# Designing an antibody Fv against Death-on-curing protein

Target, Death-on-curing protein from Pseudomonadota (possibly a single domain): MGEVTEPVWIEAELALAIHDRQLAEHGGPIGVRDAAALESALGRPRNQWAYGESDLCALAAAYAYGVARNHPFTDGNKRTAWVLARLFLALNNVQVGFAPEDAIQMVLALASGSLGEGEVARWFKARLS

Starting Fv: VH: EVQLVESGGGLVQPGGSLRLSCAASGFKLRWYLLSWVRQAPGKGLEWVSVIEVGGGTEYADSVKGRFTISRHNSKNTLYLQMNSLRAEDTAVYYCARARQRAMVWGQGTTVTVSS VL: DIVMTQSPSFLSASVGDRVTITCRASQGISKYLAWYQQKPGKAPKLLIYAASKLQSGVPSRFSGSGSGTEFTLTISSLQPEDFATYYCQQLKSGPPVTFGQGTKLEIK

The predicted pose of the binder on its target:
Amino acid sequence: MGEVTEPVWIEAELALAIHDRQLAEHGGPIGVRDAAALESALGRPRNQWAYGESDLCALAAAYAYGVARNHPFTDGNKRTAWVLARLFLALNNVQVGFAPEDAIQMVLALASGSLGEGEVARWFKARLS
Amino acid sequence: EVQLVESGGGLVQPGGSLRLSCAASGFKLRWYLLSWVRQAPGKGLEWVSVIEVGGGTEYADSVKGRFTISRHNSKNTLYLQMNSLRAEDTAVYYCARARQRAMVWGQGTTVTVSS
Amino acid sequence: DIVMTQSPSFLSASVGDRVTITCRASQGISKYLAWYQQKPGKAPKLLIYAASKLQSGVPSRFSGSGSGTEFTLTISSLQPEDFATYYCQQLKSGPPVTFGQGTKLEIK
């Protein structure tokens, strides 16, 4: 078997830039509410990978879960969670297809706690192109 | 080149304290899962503690409450604060970085707890 | 905690022999197992990761196999520099990641 390639990770600077764009497009108060919560959210997929997780959809779900549930930003956490997960997949050459309404419902369910991280991973996996 | 270099070991009496350091180079320590592992003379490898990305920590039962793992991101250094030391804590202490399904190790620093 | 059990604990062999060391996990660990070689006074050296993948720079006489709960390290033709203690480590579930008790391989 070949060596598992380390994913391209989302760095804090990129996450902040994505969040800034979400606020510019959709409004809301600016800023990081909790820098430690952001670092924890961005670390979640890295920790999972370190413990042996290699499924890129699972790692993308970890990004979405971390931001949507940790609320590192003053506002825009739900949309930023979604965009970071998609960006992670794109950076690692994974294409997904979806209806926008399905994506919105998934993000809302994740943020409310009615959809678990594993279910988000399966949601992405079912939509691989 | 990834390197981990431990320091701070020495001879200490039971009940004493030491702080071990692990200087990392070739990577940013804040973005990796880091562990301490020890080996008593003539014995096998024993996991001691881990610090995860984002600051979560765990400890072996034998050291819980006495040892504290921490790191200083700008110094790129991992620490192990060891308090209330006992003779059974005598060991070589290794710093290790997780790499997918394996670890990268330092060379170790020796702690001897004896009267 | 996942308990890792190595066998044998001690092995005496001659240069040129084929040697096999076994590691058993108390729970399924898929392929999340590493093998290390350690010589006296030195840090452990990674040999095999992901149960069967050879670390860069490790001689091809070393090989690993297994999945689930039973794993083996094989040295196909023992060399003088291979006399050492060998450890397995599971990395499926942490913390804690756990080690086998070790196998000391000595010259006959």

The target site combines a helical stretch from Glu39 to Tyr51, the following loop through Ser54, and residues near the N-terminus, including Glu3, Val4 and Glu6. Numbering is sequential along each chain, not by an antibody scheme. All structures and binding outcomes here are computed, and none comes from an assay. Each trial modifies the reference, meaning the best design so far.

## 1. VH L33W + G54L

Predicted affinity with VH L33W + G54L falls far below the reference. In the reference, VH Leu33 in CDR-H1 packs against target Ala50 and Tyr51, while VH Gly54 in CDR-H2 grazes target Glu39 and Ser40. The variant yields no reliable binding pose. Added bulk may crowd the interface at either position.

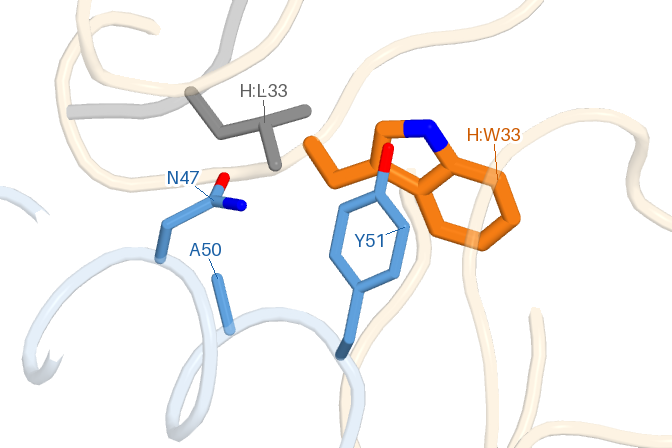
VH L33W near target Asn47, Ala50 and Tyr51, with the old side chain gray, the new one orange and target residues blue. In every panel, a dashed line is a polar contact in that particular model; the text counts only contacts that most of the models share.

## 2. VH L33I + V53A, VL S52T

Grafting VH L33I + V53A and VL S52T onto the reference leaves its modelled grip about the same. VH Ile33 keeps leucine's contacts and adds target Asn47. In CDR-H2, VH Ala53 loses valine's packing on target Arg46 but keeps the backbone hydrogen bond to Asn47, which needs no particular side chain. VL position 52 has no stable contact either way. The reference stands.

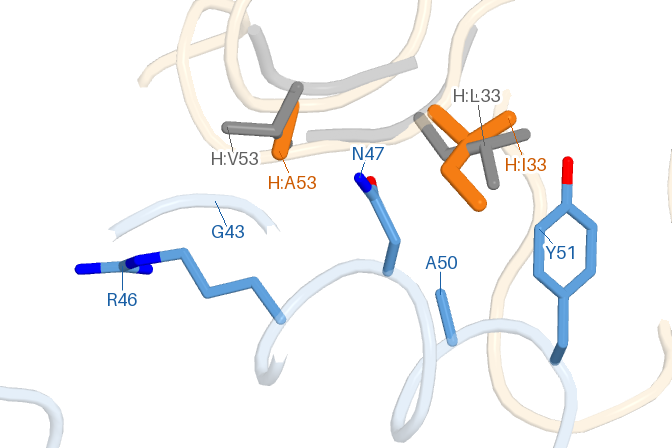
VH L33I + V53A with target Gly43, Arg46, Asn47, Ala50 and Tyr51.

## 3. VH L33M, VL Y49W + K53S

Carrying VH L33M and VL Y49W + K53S, the Fv is essentially unchanged in predicted binding. VH Met33, another aliphatic residue, also reaches target Asn47. VL Trp49, in the framework, packs on target Glu3 and Val4, where tyrosine only brushed Glu3. VL Ser53 in CDR-L2 gives up lysine's contacts with target Gly2 and Glu3. Gains and losses may cancel, and none of the substitutions is kept.

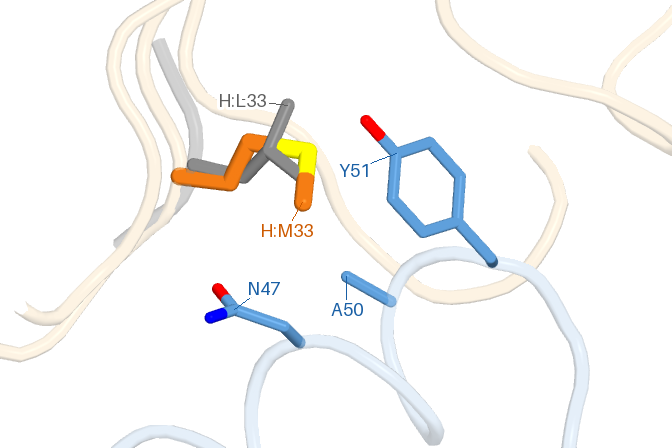
VH L33M with target Asn47, Ala50 and Tyr51.

## 4. VL Y32W + L91P

Engineered into the reference, VL Y32W + L91P roughly preserves computed binding. VL Tyr32 in CDR-L1 packs on target Gly52 and hydrogen-bonds to its backbone, whereas tryptophan merely grazes Ser54. VL position 91 in CDR-L3 skims target Tyr51 as either leucine or proline. The tyrosine's bond appears dispensable, and the reference stays.

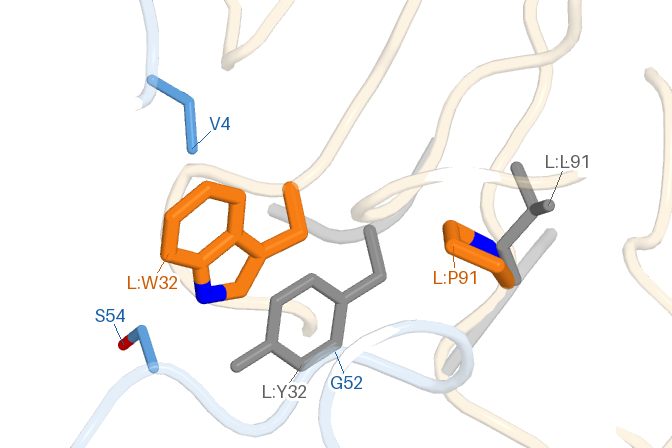
VL Y32W + L91P with target Val4, Gly52 and Ser54.

## 5. VH G56N, VL L91M + G94T

With VH G56N and VL L91M + G94T included, the Fv is expected to outbind the reference. VL Met91 turns a glancing contact with target Tyr51 into real packing, plausibly because its flexible chain can settle against the ring. VL position 94 still only brushes Tyr51, and VH position 56 stays out of steady contact.

Elsewhere, VH Arg99 gains packing on target Trp49, VH Arg101 a backbone hydrogen bond with Ala50, and VL Tyr49 packing on Val4. No substitution can take sole credit, and all three enter the reference.

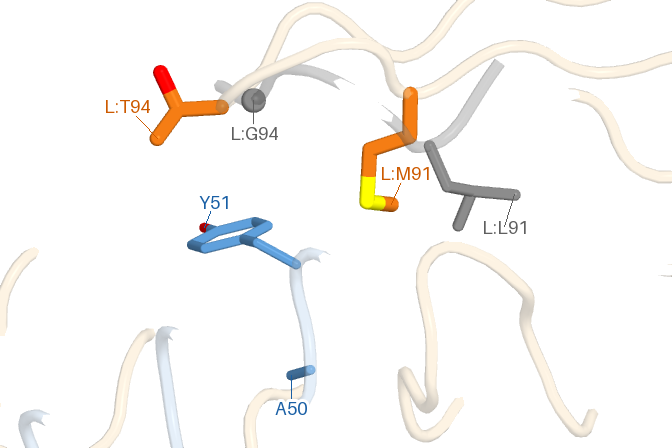
VL L91M + G94T with target Ala50 and Tyr51.

## 6. VH W31G

Predicted affinity with VH W31G is lower than the reference's. VH Trp31 in CDR-H1 lies against target Glu39, Leu42 and Arg46. Glycine keeps the backbone hydrogen bond to Arg46 but loses all that packing. The broad indole ring probably matters because it covers the leucine and the nonpolar stems of its charged neighbors. Trp31 stays.

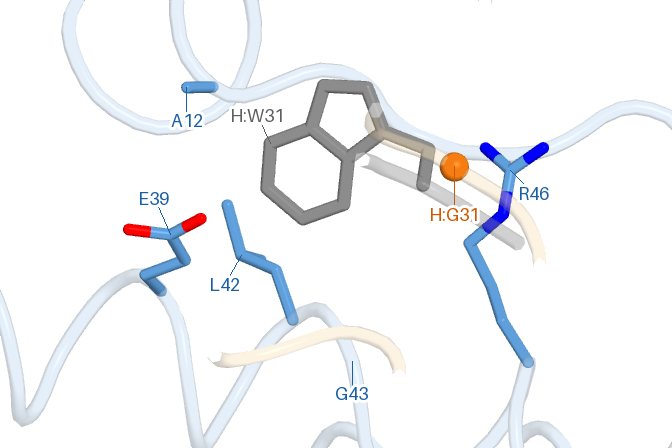
VH W31G with target Ala12, Glu39, Leu42, Gly43 and Arg46.

## 7. VH Y32K, VL Y49K + K53W

Adding VH Y32K and VL Y49K + K53W loosens the modelled grip. VH Lys32 in CDR-H1 loses tyrosine's hydrogen bond to target Glu6 and puts a positive charge near Arg46, a likely repulsion. VH Trp31 also loses its bond to Arg46.

VL Lys49 trades tyrosine's packing on target Glu3 and Val4, and its hydrogen bond to the Val4 backbone, for a salt bridge with Glu3. VL Trp53 spreads over target Met1 through Val4, where lysine packed only on Val4. These gains apparently fail to cover the losses, and the set is dropped.

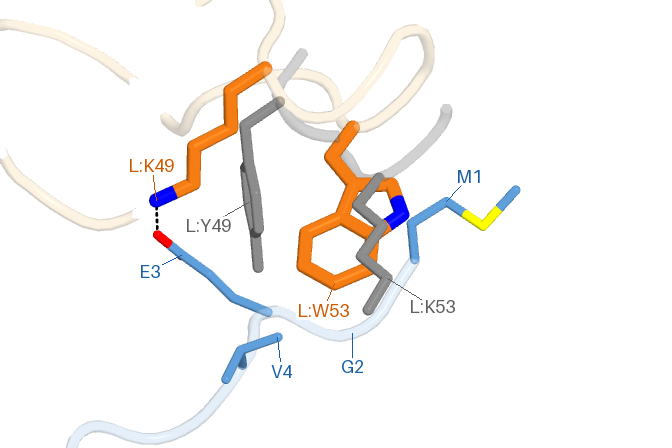
VL K53W + Y49K with target Met1, Gly2, Glu3 and Val4.

## 8. VH Y32F + A98R + R99V

Carrying VH Y32F + A98R + R99V, the Fv is impaired in predicted binding. Without a hydroxyl, VH Phe32 cannot hydrogen-bond to target Glu6. In CDR-H3, VH Arg98 bonds to the target Ala50 backbone and packs on Tyr51, where alanine hardly touched Ala50. VH Val99 loses arginine's bond to the target Val4 backbone and most of its Trp49 contact. VL Met91 also loses its packing on Tyr51. The causes cannot be separated, and the reference stands.

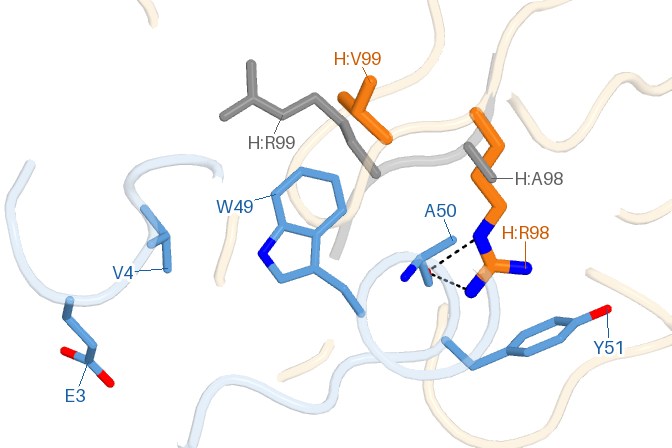
VH R99V + A98R with target Glu3, Val4, Trp49, Ala50 and Tyr51.

## 9. VH K28T, VL Q55F

Introducing VH K28T and VL Q55F tightens computed binding. VH position 28 in CDR-H1 has no stable contact before or after, and VL position 55 in CDR-L2 only grazes target Glu3 in both forms. Neighboring VL Ser56 gains a backbone hydrogen bond to Glu3, while VL Pro95 loses packing on Tyr51. A shift in CDR-L2 may help, but the contacts explain little. Both substitutions are carried forward.

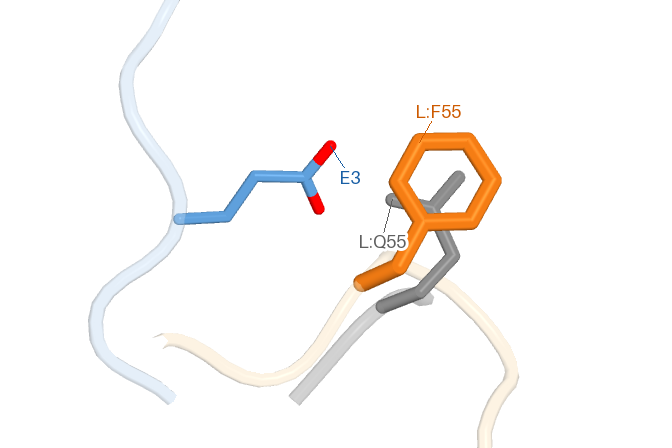
VL Q55F with target Glu3.

## 10. VH W31G

With VH W31G included, the Fv is expected to underperform the updated reference. Packing on target Glu39, Leu42 and Arg46 disappears again while the backbone bond survives. VH Val53 picks up contact with Arg46, apparently too little to replace the ring, so Trp31 is retained.

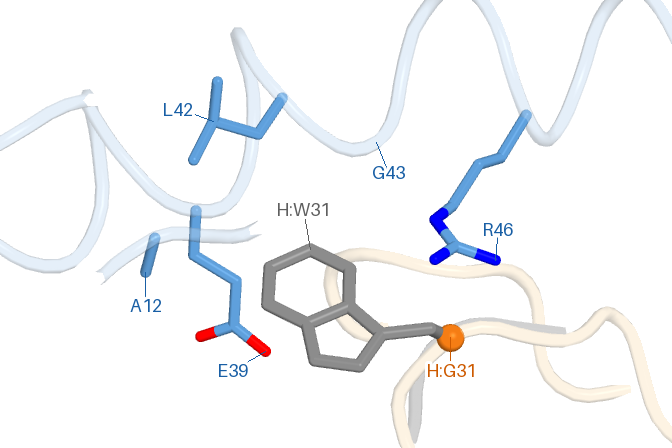
VH W31G with target Ala12, Glu39, Leu42, Gly43 and Arg46.

## 11. VH A98V

Predicted affinity with VH A98V improves over the reference. Valine, like alanine, only skims target Ala50. VH Leu33 gains packing on target Asn47, while VH Gln100 loses a backbone bond with Trp49 and VH Arg101 loses packing on Gly52. The branched side chain may brace CDR-H3, though the contacts give no clear reason for the gain. Val98 joins the reference.

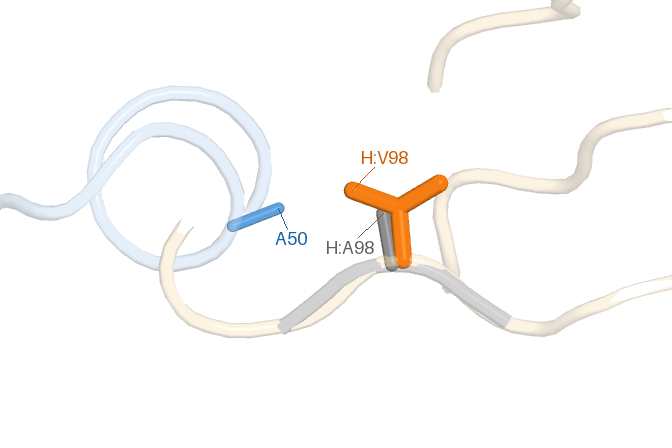
VH A98V with target Ala50.

## 12. VH W31G + R99I

Grafting VH W31G + R99I onto the reference weakens its modelled grip. VH Gly31 again forfeits the packing on the target helix. VH Ile99 still packs on target Trp49 but cannot form arginine's salt bridge with Glu3. VH Gln100 and VL Tyr49 also lose contacts near the target's N-terminus. Since W31G is unfavorable alone, the share of R99I is unclear. Neither is kept.

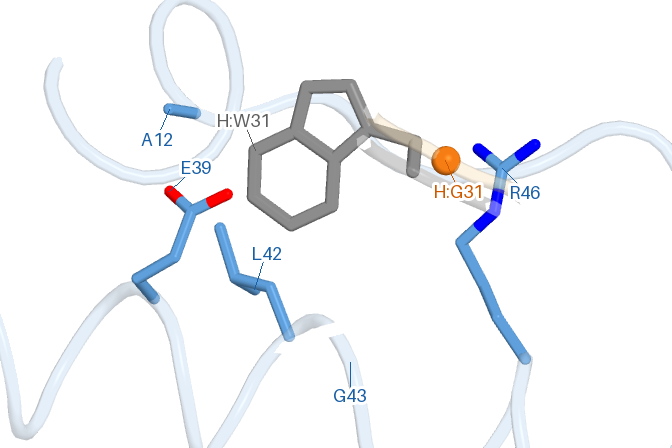
VH W31G with target Ala12, Glu39, Leu42, Gly43 and Arg46.

## 13. VH R99I, VL V97A

Carrying VH R99I and VL V97A, the Fv is predicted to bind less well than the reference. The salt bridge to target Glu3 goes again, along with VL Ser56's bond to Glu3 and packing by VH Gln100 and VL Lys53 on Val4. Some packing is gained, including VL Phe55 on Val4. VL position 97 in CDR-L3 has no steady contact in either form, so losing the arginine is the likelier cause, though an indirect effect remains possible. The reference stays.

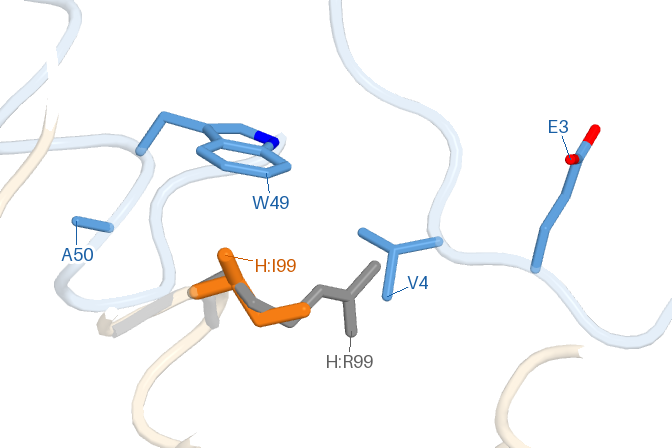
VH R99I with target Glu3, Val4, Trp49 and Ala50.

## 14. VH L33F + E52L, VL T94D

Engineered into the reference, VH L33F + E52L with VL T94D greatly loosens computed binding. VH Phe33 keeps target Ala50 and Tyr51 but loses Asn47. In CDR-H2, VH Leu52 packs on Asn47 and gives up glutamate's hydrogen bond and packing with Tyr51. VL Asp94 makes both kinds of contact with Tyr51, where threonine had no steady contact, yet the design is not rescued. Ring bulk at VH 33 or the lost carboxylate at VH 52 could be responsible. The set is discarded.

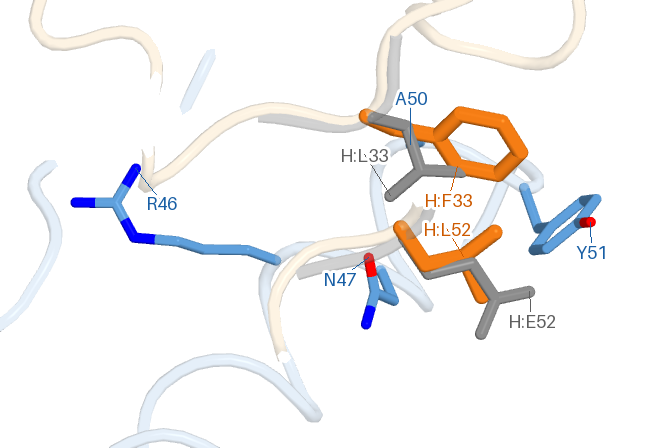
VH L33F + E52L with target Arg46, Asn47, Ala50 and Tyr51.

## 15. VH M103F

With VH M103F included, the Fv is expected to track the reference closely. Neither side chain at this CDR-H3 position makes a stable target contact, which fits the neutral result. Met103 stays.

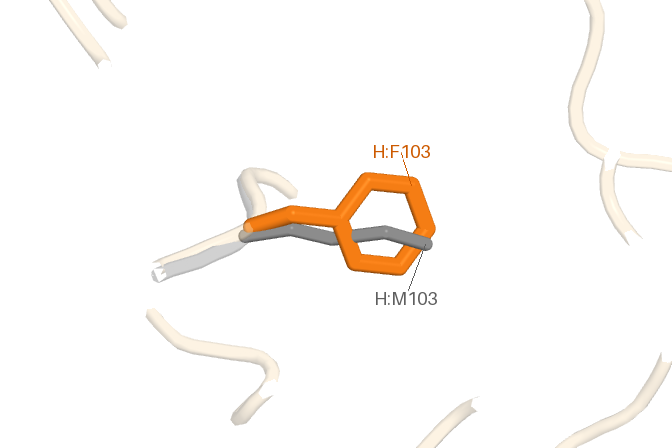
VH M103F, with no target residue close enough to be drawn.

## The final design

The best design comes from trial 11 and carries VH K28T + G56N + A98V and VL Q55F + L91M + G94T. It has a confidently modelled interface and is predicted to bind far better than the starting Fv.

Final Fv: VH: EVQLVESGGGLVQPGGSLRLSCAASGFTLRWYLLSWVRQAPGKGLEWVSVIEVGGNTEYADSVKGRFTISRHNSKNTLYLQMNSLRAEDTAVYYCARVRQRAMVWGQGTTVTVSS VL: DIVMTQSPSFLSASVGDRVTITCRASQGISKYLAWYQQKPGKAPKLLIYAASKLFSGVPSRFSGSGSGTEFTLTISSLQPEDFATYYCQQMKSTPPVTFGQGTKLEIK

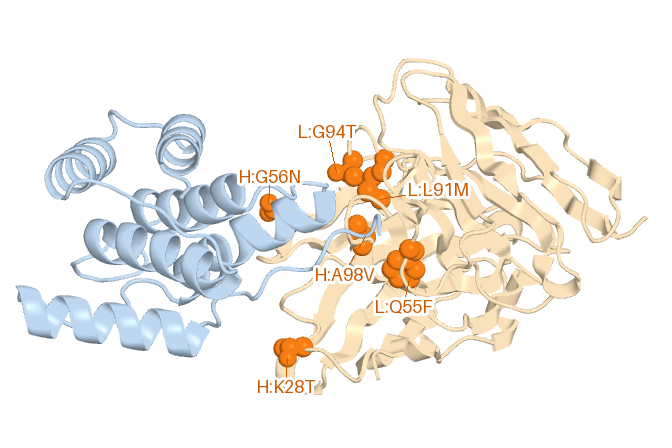
The final complex, with the target pale blue, the Fv pale orange and side chains that differ from the start as orange spheres.

## What this target wants

The predictions most clearly favor a broad side chain at VH 31, where tryptophan covers target Glu39, Leu42 and Arg46. Beside it, VH Arg30 pairs with Glu39, although that position is untested.

Around target Tyr51, they favor an aliphatic residue at VH 33, a hydrogen-bond acceptor such as VH Glu52, and flexible packing from VL Met91. Near the target's N-terminus, they favor VH Arg99 for Glu3 and Trp49, the hydroxyl of VH Tyr32 for Glu6, and an aromatic at VL 49 for Glu3 and Val4. These preferences are inferred from combined substitutions. VH Gln100 and Arg101, never varied, hold the backbone between target Trp49 and Glu53. At the edge of contact, valine at VH 98 is favored over alanine.

The predictions argue against glycine at VH 31 and, less directly, against aromatics at VH 33, positive charge at VH 32 and aliphatic replacements for VH Arg99. New contacts alone are a poor guide, since several designs gain them and still lose predicted affinity.